# A nanobody against a SusF/SusE family outer membrane protein

The nanobody covered a patch of β-strands and adjoining loops on its target, a SusF/SusE family outer membrane protein. Aromatic and aliphatic side chains lay exposed there among polar and charged ones. All structures and binding outcomes described here were computed, and none was measured.

Target sequence: MKRIRIIASAVALMTTLAAGAQNISNCWIVGTAVPDFAQKMERTPDGGFMYAGPLKAGEARITTSLQNDAAVQLLTPAEADASLVNKGIKYNLTAAQESPAWQVYFTEDLYRVFVNTQKGEIRGEIFRPWGELFIGGGVTENGWDNKHMQAFTQSADDPCVWTWTGELRPHSQFKEPNAFKLEGQLKWGPKQLHPFTAQADVLETSQIRLGGNDDKWQLSRAGRYRLTVNVFKLTMKAEFLGE

Starting nanobody (VHH, 126 residues): QVQLVESGGGLVQAGGSLRLSCAASGRVNDPVLMGWFRQAQGKEREFVATIMFVFGLKYYTNSVKGRFTISRDDATNTVYLQMNSLKPEDTAIYYCAADVIKVDDDGDPGDDEDYWGQGTQVTVSS

Modelled complex:
């Protein structure tokens, strides 16, 4: 019989995984700043977490469980009074209840909080609805021309929701002819929306990523599509309407 | 099926102390949190103090910090509010509340259920 060395490798692997932030299965944002004192954070395909919703002035903590089990941890700032609104602060994993909390200084309806388990960072922002949203890429008739990307229409009922309806098909004259991404400005700028994986099928997409790698969607079918995007909650629904 | 029973309210002079108790009756899964809210006459109900069962995390409204202490007896599923240095503005009906997570068939957290007590009057005379 072969493969008798797997046991030693498995032991080393288990000790490495026991300490890593990458093994976090759930996160909850809790505290006086949080509606009903606790809200479950949405897990993203990259192993991270997001909260999108209201927060009030107060304290917040991020915990891996609401149950008091032996493995439960807090994701804490190193400094007291660290603002939850920030551009990326390293968190510590701790079981100590005396650890510092994240501070929320302003009551707002549209907070976003991101847990990046690959970098070990928490980032937060007060989200302001975008003024525009565009589709650009080889599947559109204008291709990668960032001055002539096609515009989405903002929902009258929800300023965070945007809809686009139109024809999508590969255009062989363009680079990456079966690809697209979304832009929040009529240029290559910081408001870029991507799939979590390269060449993701648009019809199988529900969660989308703000910034990061320049991954792009692809089509499995050419034809008429309706795309509905929530830029606050970072979701997209694609409907194939026919050829 | 869960009832919360408050006790310990009453009339007290300013500067005095009271200890409120809230016991959960019946069969409960472990609550996510238990706490105290209060409602003064003519005002909206306001948060006073809460204890989350995970880590024993305690939260207080600013006006009671340093004067009130929330605590929990794990064996009896009872939460206490020790109220010291009471002021006339602490006069209110104090409500116990619990947020109990229902666990689905897979053992994951499901919908929350909120439970409220009937309230106990605290009156602080000047």
């Amino acid at each position: 019989m072969k493969r008798i060395r797997i046991i030693a490798s498995a032991v080393a692997l288990m000790t490495t995984l026991a300490a890593g932030a990458q093994n976090i299965s759930n996160c909850w944002i809790v505290g006086t700043a949080v509606p009903d004192f606790a809200q479950k954070m949405e897990r993203t395909p990259d192993g991270g977490f997001m909260y999108a919703g209201p927060l009030k002035a107060g304290e917040a903590r991020i915990t891996t469980s609401l149950q008091n089990d032996a493995a439960v941890q807090l994701l804490t700032p190193a400094e007291a009074d660290a603002s939850l609104v920030n551009k990326g602060i390293k968190y510590n994993l701790t079981a100590a209840q005396e650890s510092p909390a994240w501070q929320v200084y302003f009551t707002e309806d549209l907070y976003r909080v991101f847990v990046n388990t690959q970098k070990g960072e928490i980032r937060g922002e007060i989200f302001r609805p975008w003024g525009e949203l565009f589709i650009g890429g080889g599947v559109t008739e204008n291709g990668w021309d960032n001055k002539h990307m096609q515009a989405f229409t903002q929902s009258a009922d929800d300023p965070c929701v945007w809809t686009w309806t139109g024809e999508l098909r590969p255009h062989s004259q363009f680079k990456e002819p079966n690809a697209f991404k979304l832009e929040g400005q009529l240029k290559w700028g910081p408001k870029q929306l991507h799939p979590f994986t390269a060449q993701a099928d648009v019809l199988e997409t529900s969660q989308i990523r703000l910034g990061g790698n320049d991954d792009k969607w692809q089509l499995s079918r050419a034809g008429r599509y309706r795309l509905t995007v929530n830029v606050f909650k970072l979701t997209m629904k694609a409907e194939f309407l026919g050829e | 099926q869960v009832q919360l029973v408050e006790s310990g309210g009453g009339l007290v002079q300013a500067g005095g102390s009271l200890r409120l108790s809230c016991a959960a009756s019946g069969r409960v899964n472990d609550p996510v949190l238990m706490g105290w809210f209060r409602q003064a006459q003519g005002k909206e109900r306001e948060f006073v103090a809460t204890i989350m069962f995970v880590f024993g995390l305690k939260y207080y409204t600013n006006s009671v910090k340093g004067r009130f202490t929330i605590s929990r007896d794990d064996a009896t599923n009872t939460v206490y509010l020790q109220m010291n240095s009471l002021k006339p503005e602490d006069t209110a009906i104090y409500y116990c509340a619990a947020d109990v997570i229902k666990v689905d068939d897979d053992g994951d957290p499901g919908d929350d259920e909120d439970y409220w007590g009937q309230g106990t009057q605290v009156t602080v005379s000047s």

Numbering runs sequentially along each chain and follows no antibody scheme.

In the starting design, CDR2 supplied most of the interface. Binder Met52 lay against target Val30, Val54 against Leu66 and Val72, Leu57 against Arg61, and Tyr59 against Gly31 and Thr32. Binder Phe55 sat among target Val72, Gln73, Leu74, Ala95 and Gln97 and made a backbone hydrogen bond to Asn68. Outside this loop, framework Phe47 and Thr50 met target Phe37, CDR1 Val32 met Leu66, and CDR3 Pro109 met Trp28.

Each variant was made from, and compared with, the best design so far, called the parent.

## Variant 1: Met52Ile

With Met52Ile, the binder ended up with about the same predicted binding as before. The branched isoleucine rested on target Val30, as the flexible methionine had, suggesting that this CDR2 site accepted more than one hydrophobic shape. The starting design remained the parent.

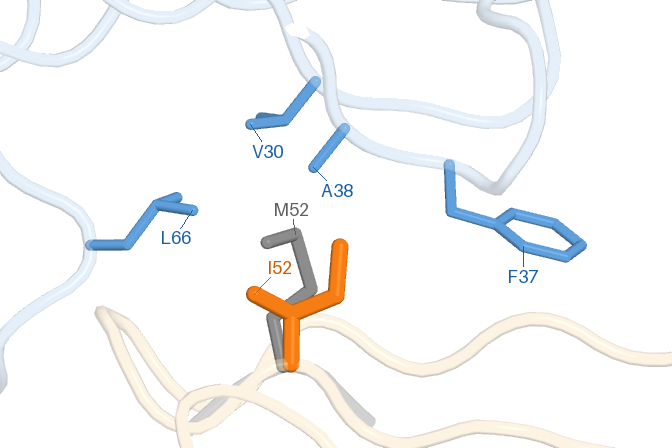
Met52Ile near target Val30, Phe37, Ala38 and Leu66, with the old side chain gray, the new one orange and target residues blue. Each close-up shows one of several predicted models, with close polar atoms joined by dashes; the description keeps to bonds found in a majority of the models.

## Variant 2: Val32Arg, Phe55Tyr, Pro109Glu

When Val32Arg, Phe55Tyr and Pro109Glu were made together, predicted binding went down sharply. No reliable pose emerged, so the new contacts were unknown. Charges had replaced the nonpolar groups facing target Leu66 and Trp28, and the ring beside Val72 and Leu74 had gained a hydroxyl. Any of these could have been costly to bury.

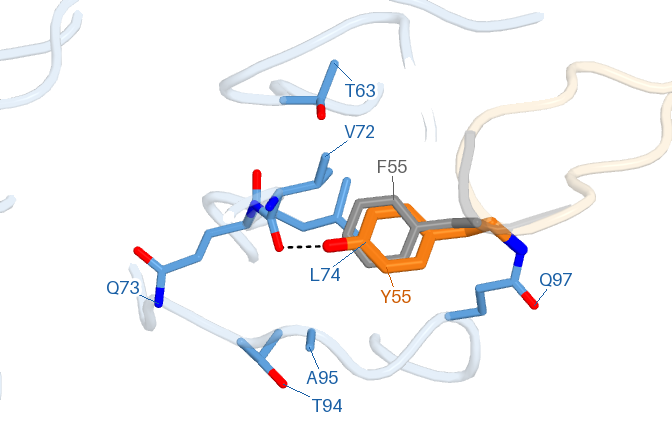
Phe55Tyr among target Val72, Gln73, Leu74, Ala95 and Gln97.

## Variant 3: Leu57Val

Next to the parent, the Leu57Val variant was predicted to bind far worse. The CDR2 leucine had leaned on target Arg61, whose long side chain offers a nonpolar stretch below its charged tip. The variant could not be placed with confidence, but valine, one carbon shorter, plausibly lacked the necessary reach.

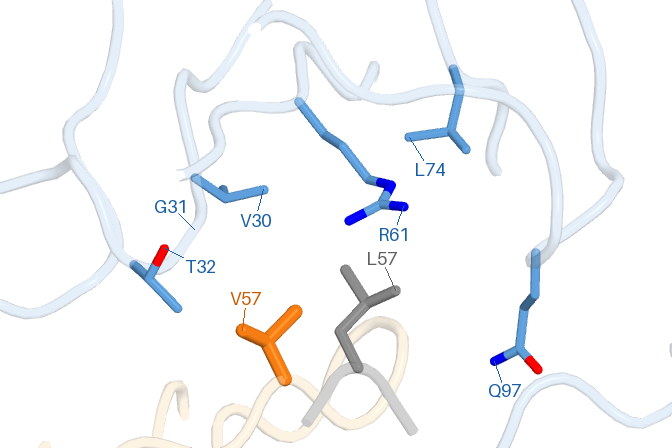
Leu57Val with target Val30, Arg61, Leu74 and Gln97.

## Variant 4: Val54Gln

The binder carrying Val54Gln fell far short of the parent in computed binding. Val54 in CDR2 had fitted against target Leu66 and Val72. A longer side chain ending in a polar amide probably suited these hydrophobic neighbours poorly, although there was no dependable pose to confirm it.

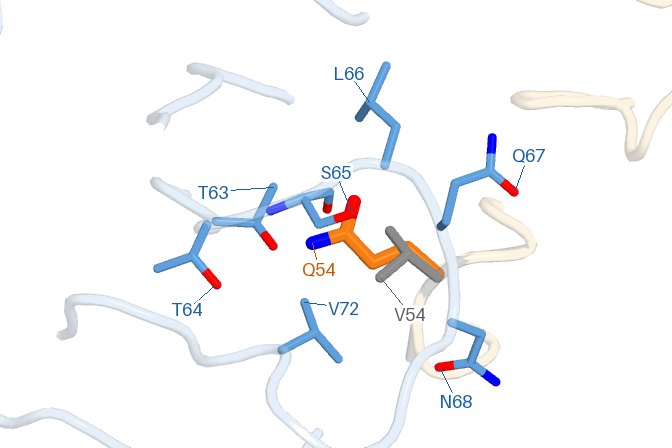
Val54Gln, laid onto the earlier design's pose, near target Leu66, Gln67, Asn68 and Val72.

## Variant 5: Phe53Tyr, Phe55Tyr, Pro109Phe

Incorporating Phe53Tyr, Phe55Tyr and Pro109Phe greatly reduced predicted affinity. In the parent, Phe53 only grazed target Asn68, Phe55 filled the site around Leu74, and Pro109 lay on Trp28. The variant's placement was uncertain. Phe55Tyr had now appeared in two large losses, but both also removed Pro109, so the hydroxyl could not be singled out.

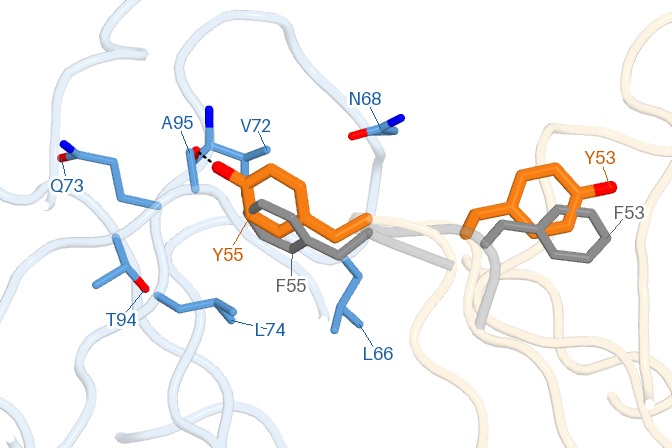
Phe55Tyr and Phe53Tyr with target Leu66, Asn68, Val72 and Leu74.

## Variant 6: Val32Arg, Tyr59Arg, Pro109Glu

As for Val32Arg, Tyr59Arg and Pro109Glu, the binder ended up far weaker in the prediction. The original residues had covered target Leu66, the Gly31–Thr32 stretch and Trp28, respectively. Putting charges against these uncharged surfaces may have spoiled the packing, but without a trustworthy complex the cause stayed open. The parent was still the starting design.

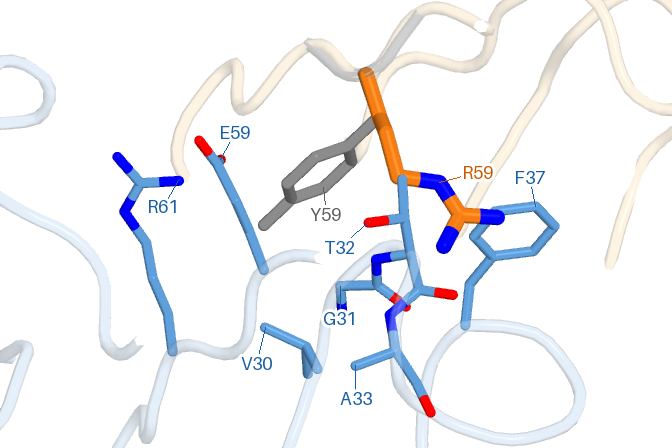
Tyr59Arg, laid onto the earlier design's pose, near target Gly31, Thr32, Glu59 and Arg61.

## Variant 7: Asp114Arg

When Asp114Arg was introduced, predicted binding went up. The CDR3 aspartate had made no persistent contact, whereas arginine formed a salt bridge with target Asp36. Binder Pro109 also gained a backbone hydrogen bond to target Lys40. The likely benefit was a long, positive side chain able to pair with a carboxylate that aspartate would tend to repel. This variant became the parent.

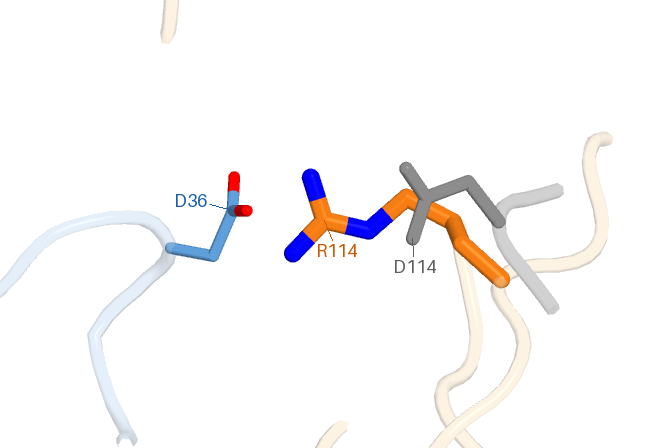
Asp114Arg and target Asp36.

## Variant 8: Thr50Ile, Lys58Arg, Gly110Asp

Compared with the new parent, the variant with Thr50Ile, Lys58Arg and Gly110Asp was predicted to bind far better. Position 50 stayed against target Phe37, now with a wholly nonpolar side chain. Position 58 had no lasting contact before or after, and Asp110 gave up the glycine's faint touch on target Lys40.

Elsewhere, binder Leu33 joined the packing on target Phe37, binder Phe47 reached Thr32, and binder Phe53 gained a backbone hydrogen bond to Asn68, while Pro109 lost its bond to Lys40. Better burial of target Phe37 was a reasonable explanation, though no replacement was tested alone. All three were carried forward.

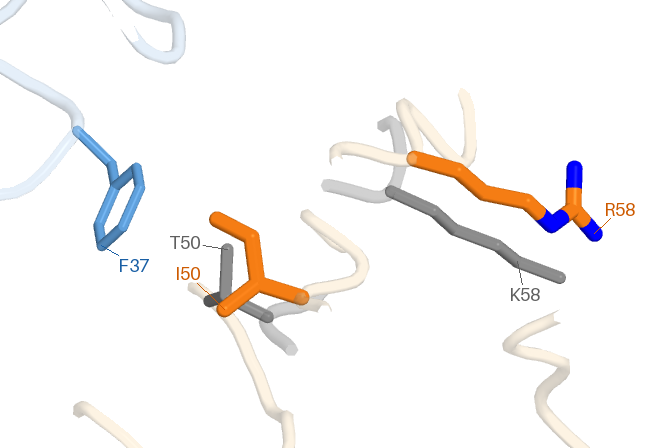
Thr50Ile and Lys58Arg with target Phe37.

## Variant 9: Val54His, Phe55Asn, Gly107Leu

Carrying Val54His, Phe55Asn and Gly107Leu, the binder badly underperformed the parent in modelled binding. Val54 had contacted target Leu66 and Gln67, Phe55 had occupied its usual site, and Gly107 in CDR3 had no regular partner. No convincing pose was found. Making two adjacent hydrophobic CDR2 residues polar seemed the likeliest cause.

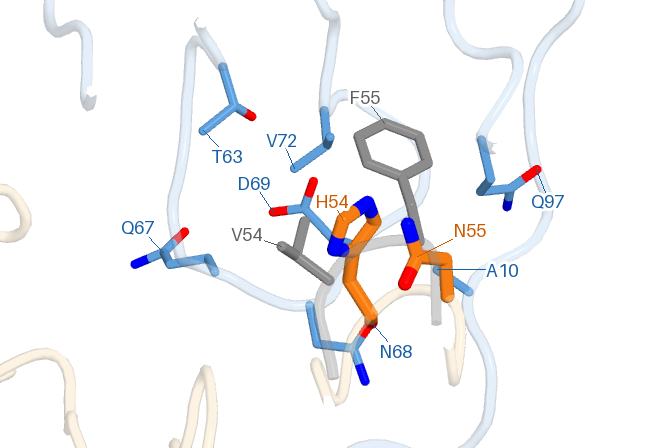
Val54His and Phe55Asn near target Gln67, Asn68, Val72 and Gln97.

## Variant 10: Tyr59Phe, Asp99Glu, Ile101Leu

Incorporating Tyr59Phe, Asp99Glu and Ile101Leu cut predicted affinity steeply. Phe59 still lay on target Gly31 and Thr32. In CDR3, Glu99 lost the aspartate's salt bridge to target Arg3 and merely brushed Asp36, while Leu101 picked up a contact with Trp28. The lost bridge or the missing tyrosine hydroxyl may have mattered, but the contacts did not clearly explain so large a drop.

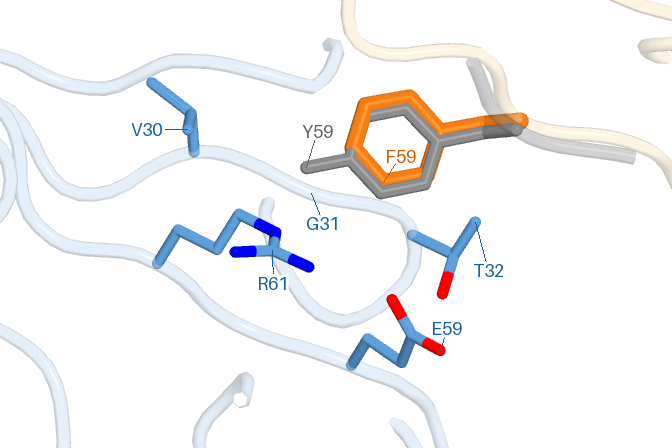
Tyr59Phe with target Gly31, Thr32, Glu59 and Arg61.

## Variant 11: Phe55Ala, Asp108Lys, Pro109Ser

With Phe55Ala, Asp108Lys and Pro109Ser, the binder came out worse in predicted binding. Ala55 kept the backbone hydrogen bond to target Asn68 but touched only Ala96 and Gln97. Lys108 lost the aspartate's salt bridge to target Lys40, and Ser109 let go of Trp28. Binder Phe53 also lost its bond to Asn68, and Val54 its contact with Gln67. The penalty could have come from either CDR2 or CDR3.

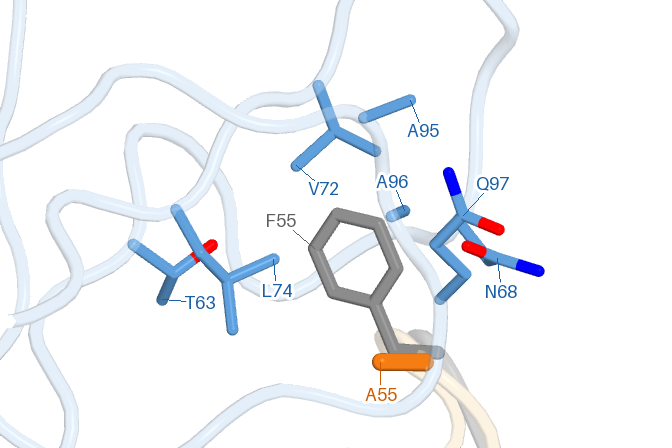
Phe55Ala among target Asn68, Val72, Leu74, Ala96 and Gln97.

## Variant 12: Val32Ala, Phe55Asp, Pro109Glu

Once Val32Ala, Phe55Asp and Pro109Glu were made, computed binding fell a long way. The side chain facing target Leu66 had shrunk, and carboxylates had replaced the rings beside Leu74 and Trp28. Lost hydrophobic packing was a plausible reason, though the complex was too uncertain to interpret.

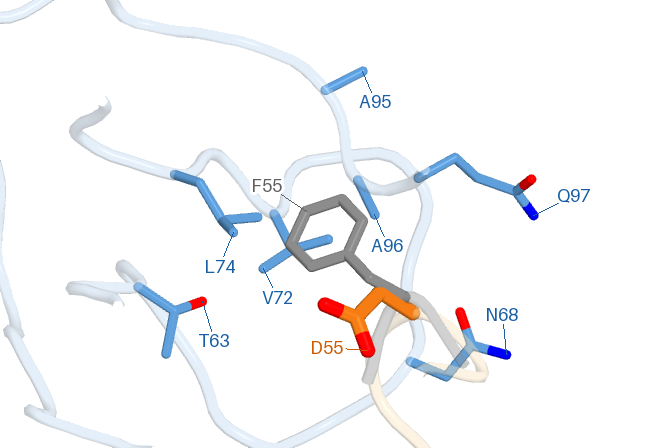
Phe55Asp with target Asn68, Val72, Leu74 and Ala95.

## Variant 13: Ile101Ser

Next to the parent, the Ile101Ser variant was predicted to bind about equally well. Neither side chain engaged the target consistently, which probably explained why this CDR3 position tolerated so different a residue. The replacement was not kept.

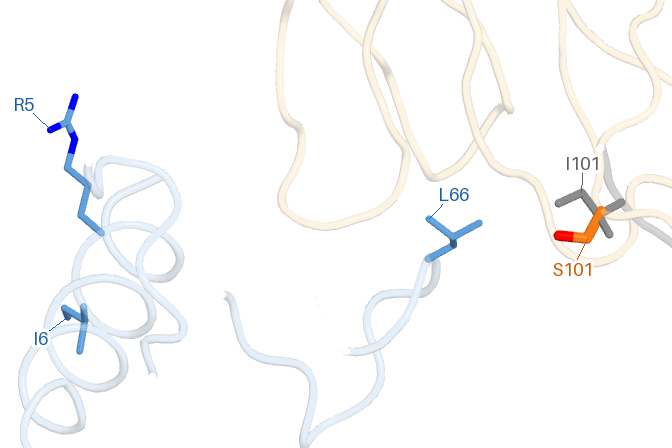
Ile101Ser with target Arg5, Ile6 and Leu66.

## Variant 14: Phe55Asn

The binder bearing Phe55Asn alone trailed far behind the parent in predicted binding. Where the ring had packed broadly from target Val72 across to Gln97, asparagine only skimmed Asn68 and Leu74. The binder shifted, and the backbone hydrogen bonds from positions 53 and 55 to Asn68 both disappeared. This was the clearest evidence that the ring helped to anchor CDR2.

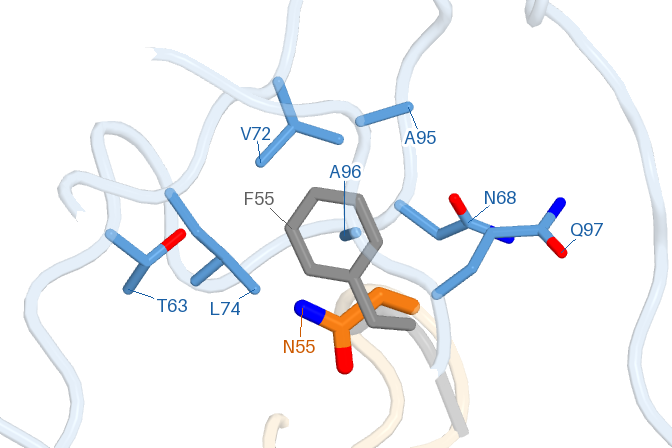
Phe55Asn among target Asn68, Val72, Leu74, Ala95 and Gln97.

## Variant 15: Met52Leu, Gly56Pro, Asp112Leu

Incorporating Met52Leu, Gly56Pro and Asp112Leu raised predicted affinity. Leu52 kept the contact with target Val30, and Pro56, like the glycine, scarcely reached Gln97. In CDR3, Asp112 had been tied to target Arg3 by a salt bridge, packing and a hydrogen bond to its backbone, whereas Leu112 settled on Trp28 and Leu66.

The binder moved on the surface. Its own Phe37 met target Phe37, Ile101 reached Gln67, and Pro109 regained its bond to Lys40, while Leu33 left target Phe37 and Phe47 left Thr32. The new hydrophobic packing may have helped, as may a loop stiffened by proline, but their contributions could not be separated. All three replacements were kept.

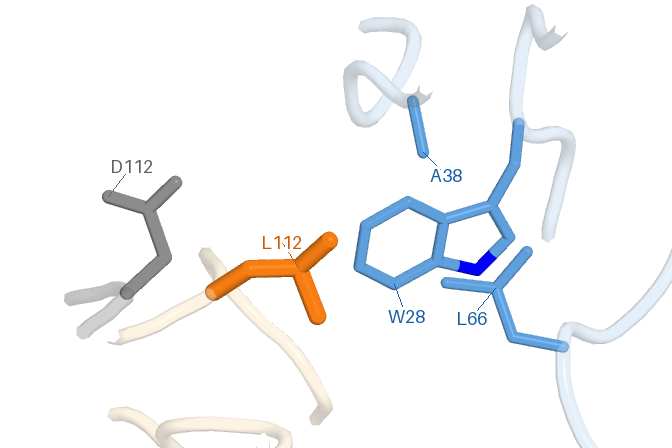
Asp112Leu with target Trp28, Ala38 and Leu66, the old binder laid onto the new pose.

## The final design

Variant 15 was the best design overall, with a confidently modelled interface and far better predicted binding than the start. It carried Thr50Ile, Met52Leu, Gly56Pro, Lys58Arg, Gly110Asp, Asp112Leu and Asp114Arg.

Final sequence: QVQLVESGGGLVQAGGSLRLSCAASGRVNDPVLMGWFRQAQGKEREFVAIILFVFPLRYYTNSVKGRFTISRDDATNTVYLQMNSLKPEDTAIYYCAADVIKVDDDGDPDDLERYWGQGTQVTVSS

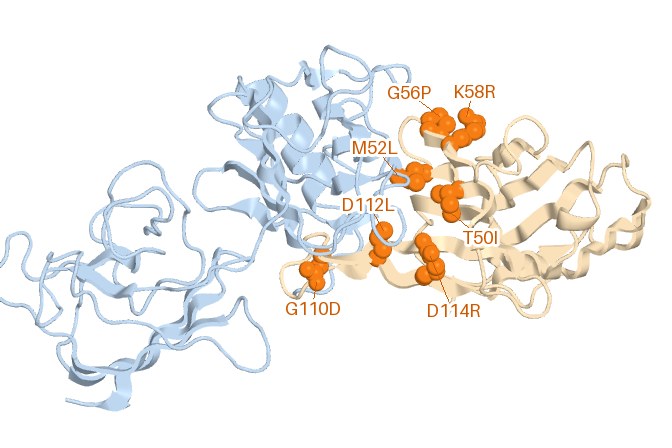
The whole final complex, with the target pale blue, the binder pale orange and side chains that differ from the start as orange spheres.

## What this target wants from a binder

The predictions favored a hydrophobic CDR2 as the core of the interface: phenylalanine at 55 against target Val72, Leu74 and Ala95, compact valine at 54 beside Leu66, and leucine at 57 reaching Arg61. Backbone hydrogen bonds to target Asn68 accompanied this packing. Position 52 accepted methionine, isoleucine or leucine over Val30.

Around that core, the predictions favored arginine at 114 opposite target Asp36, the only gain traced to a single replacement. Nonpolar side chains at 50, against target Phe37, and at 112, against Trp28 and Leu66, were favored within combinations.

The clearest things to avoid were polar replacements at 54 or 55 and a shorter side chain at 57. Binder Val32, Tyr59 and Pro109 were changed only in combinations, all of which lowered predicted binding, so keeping them was the cautious choice.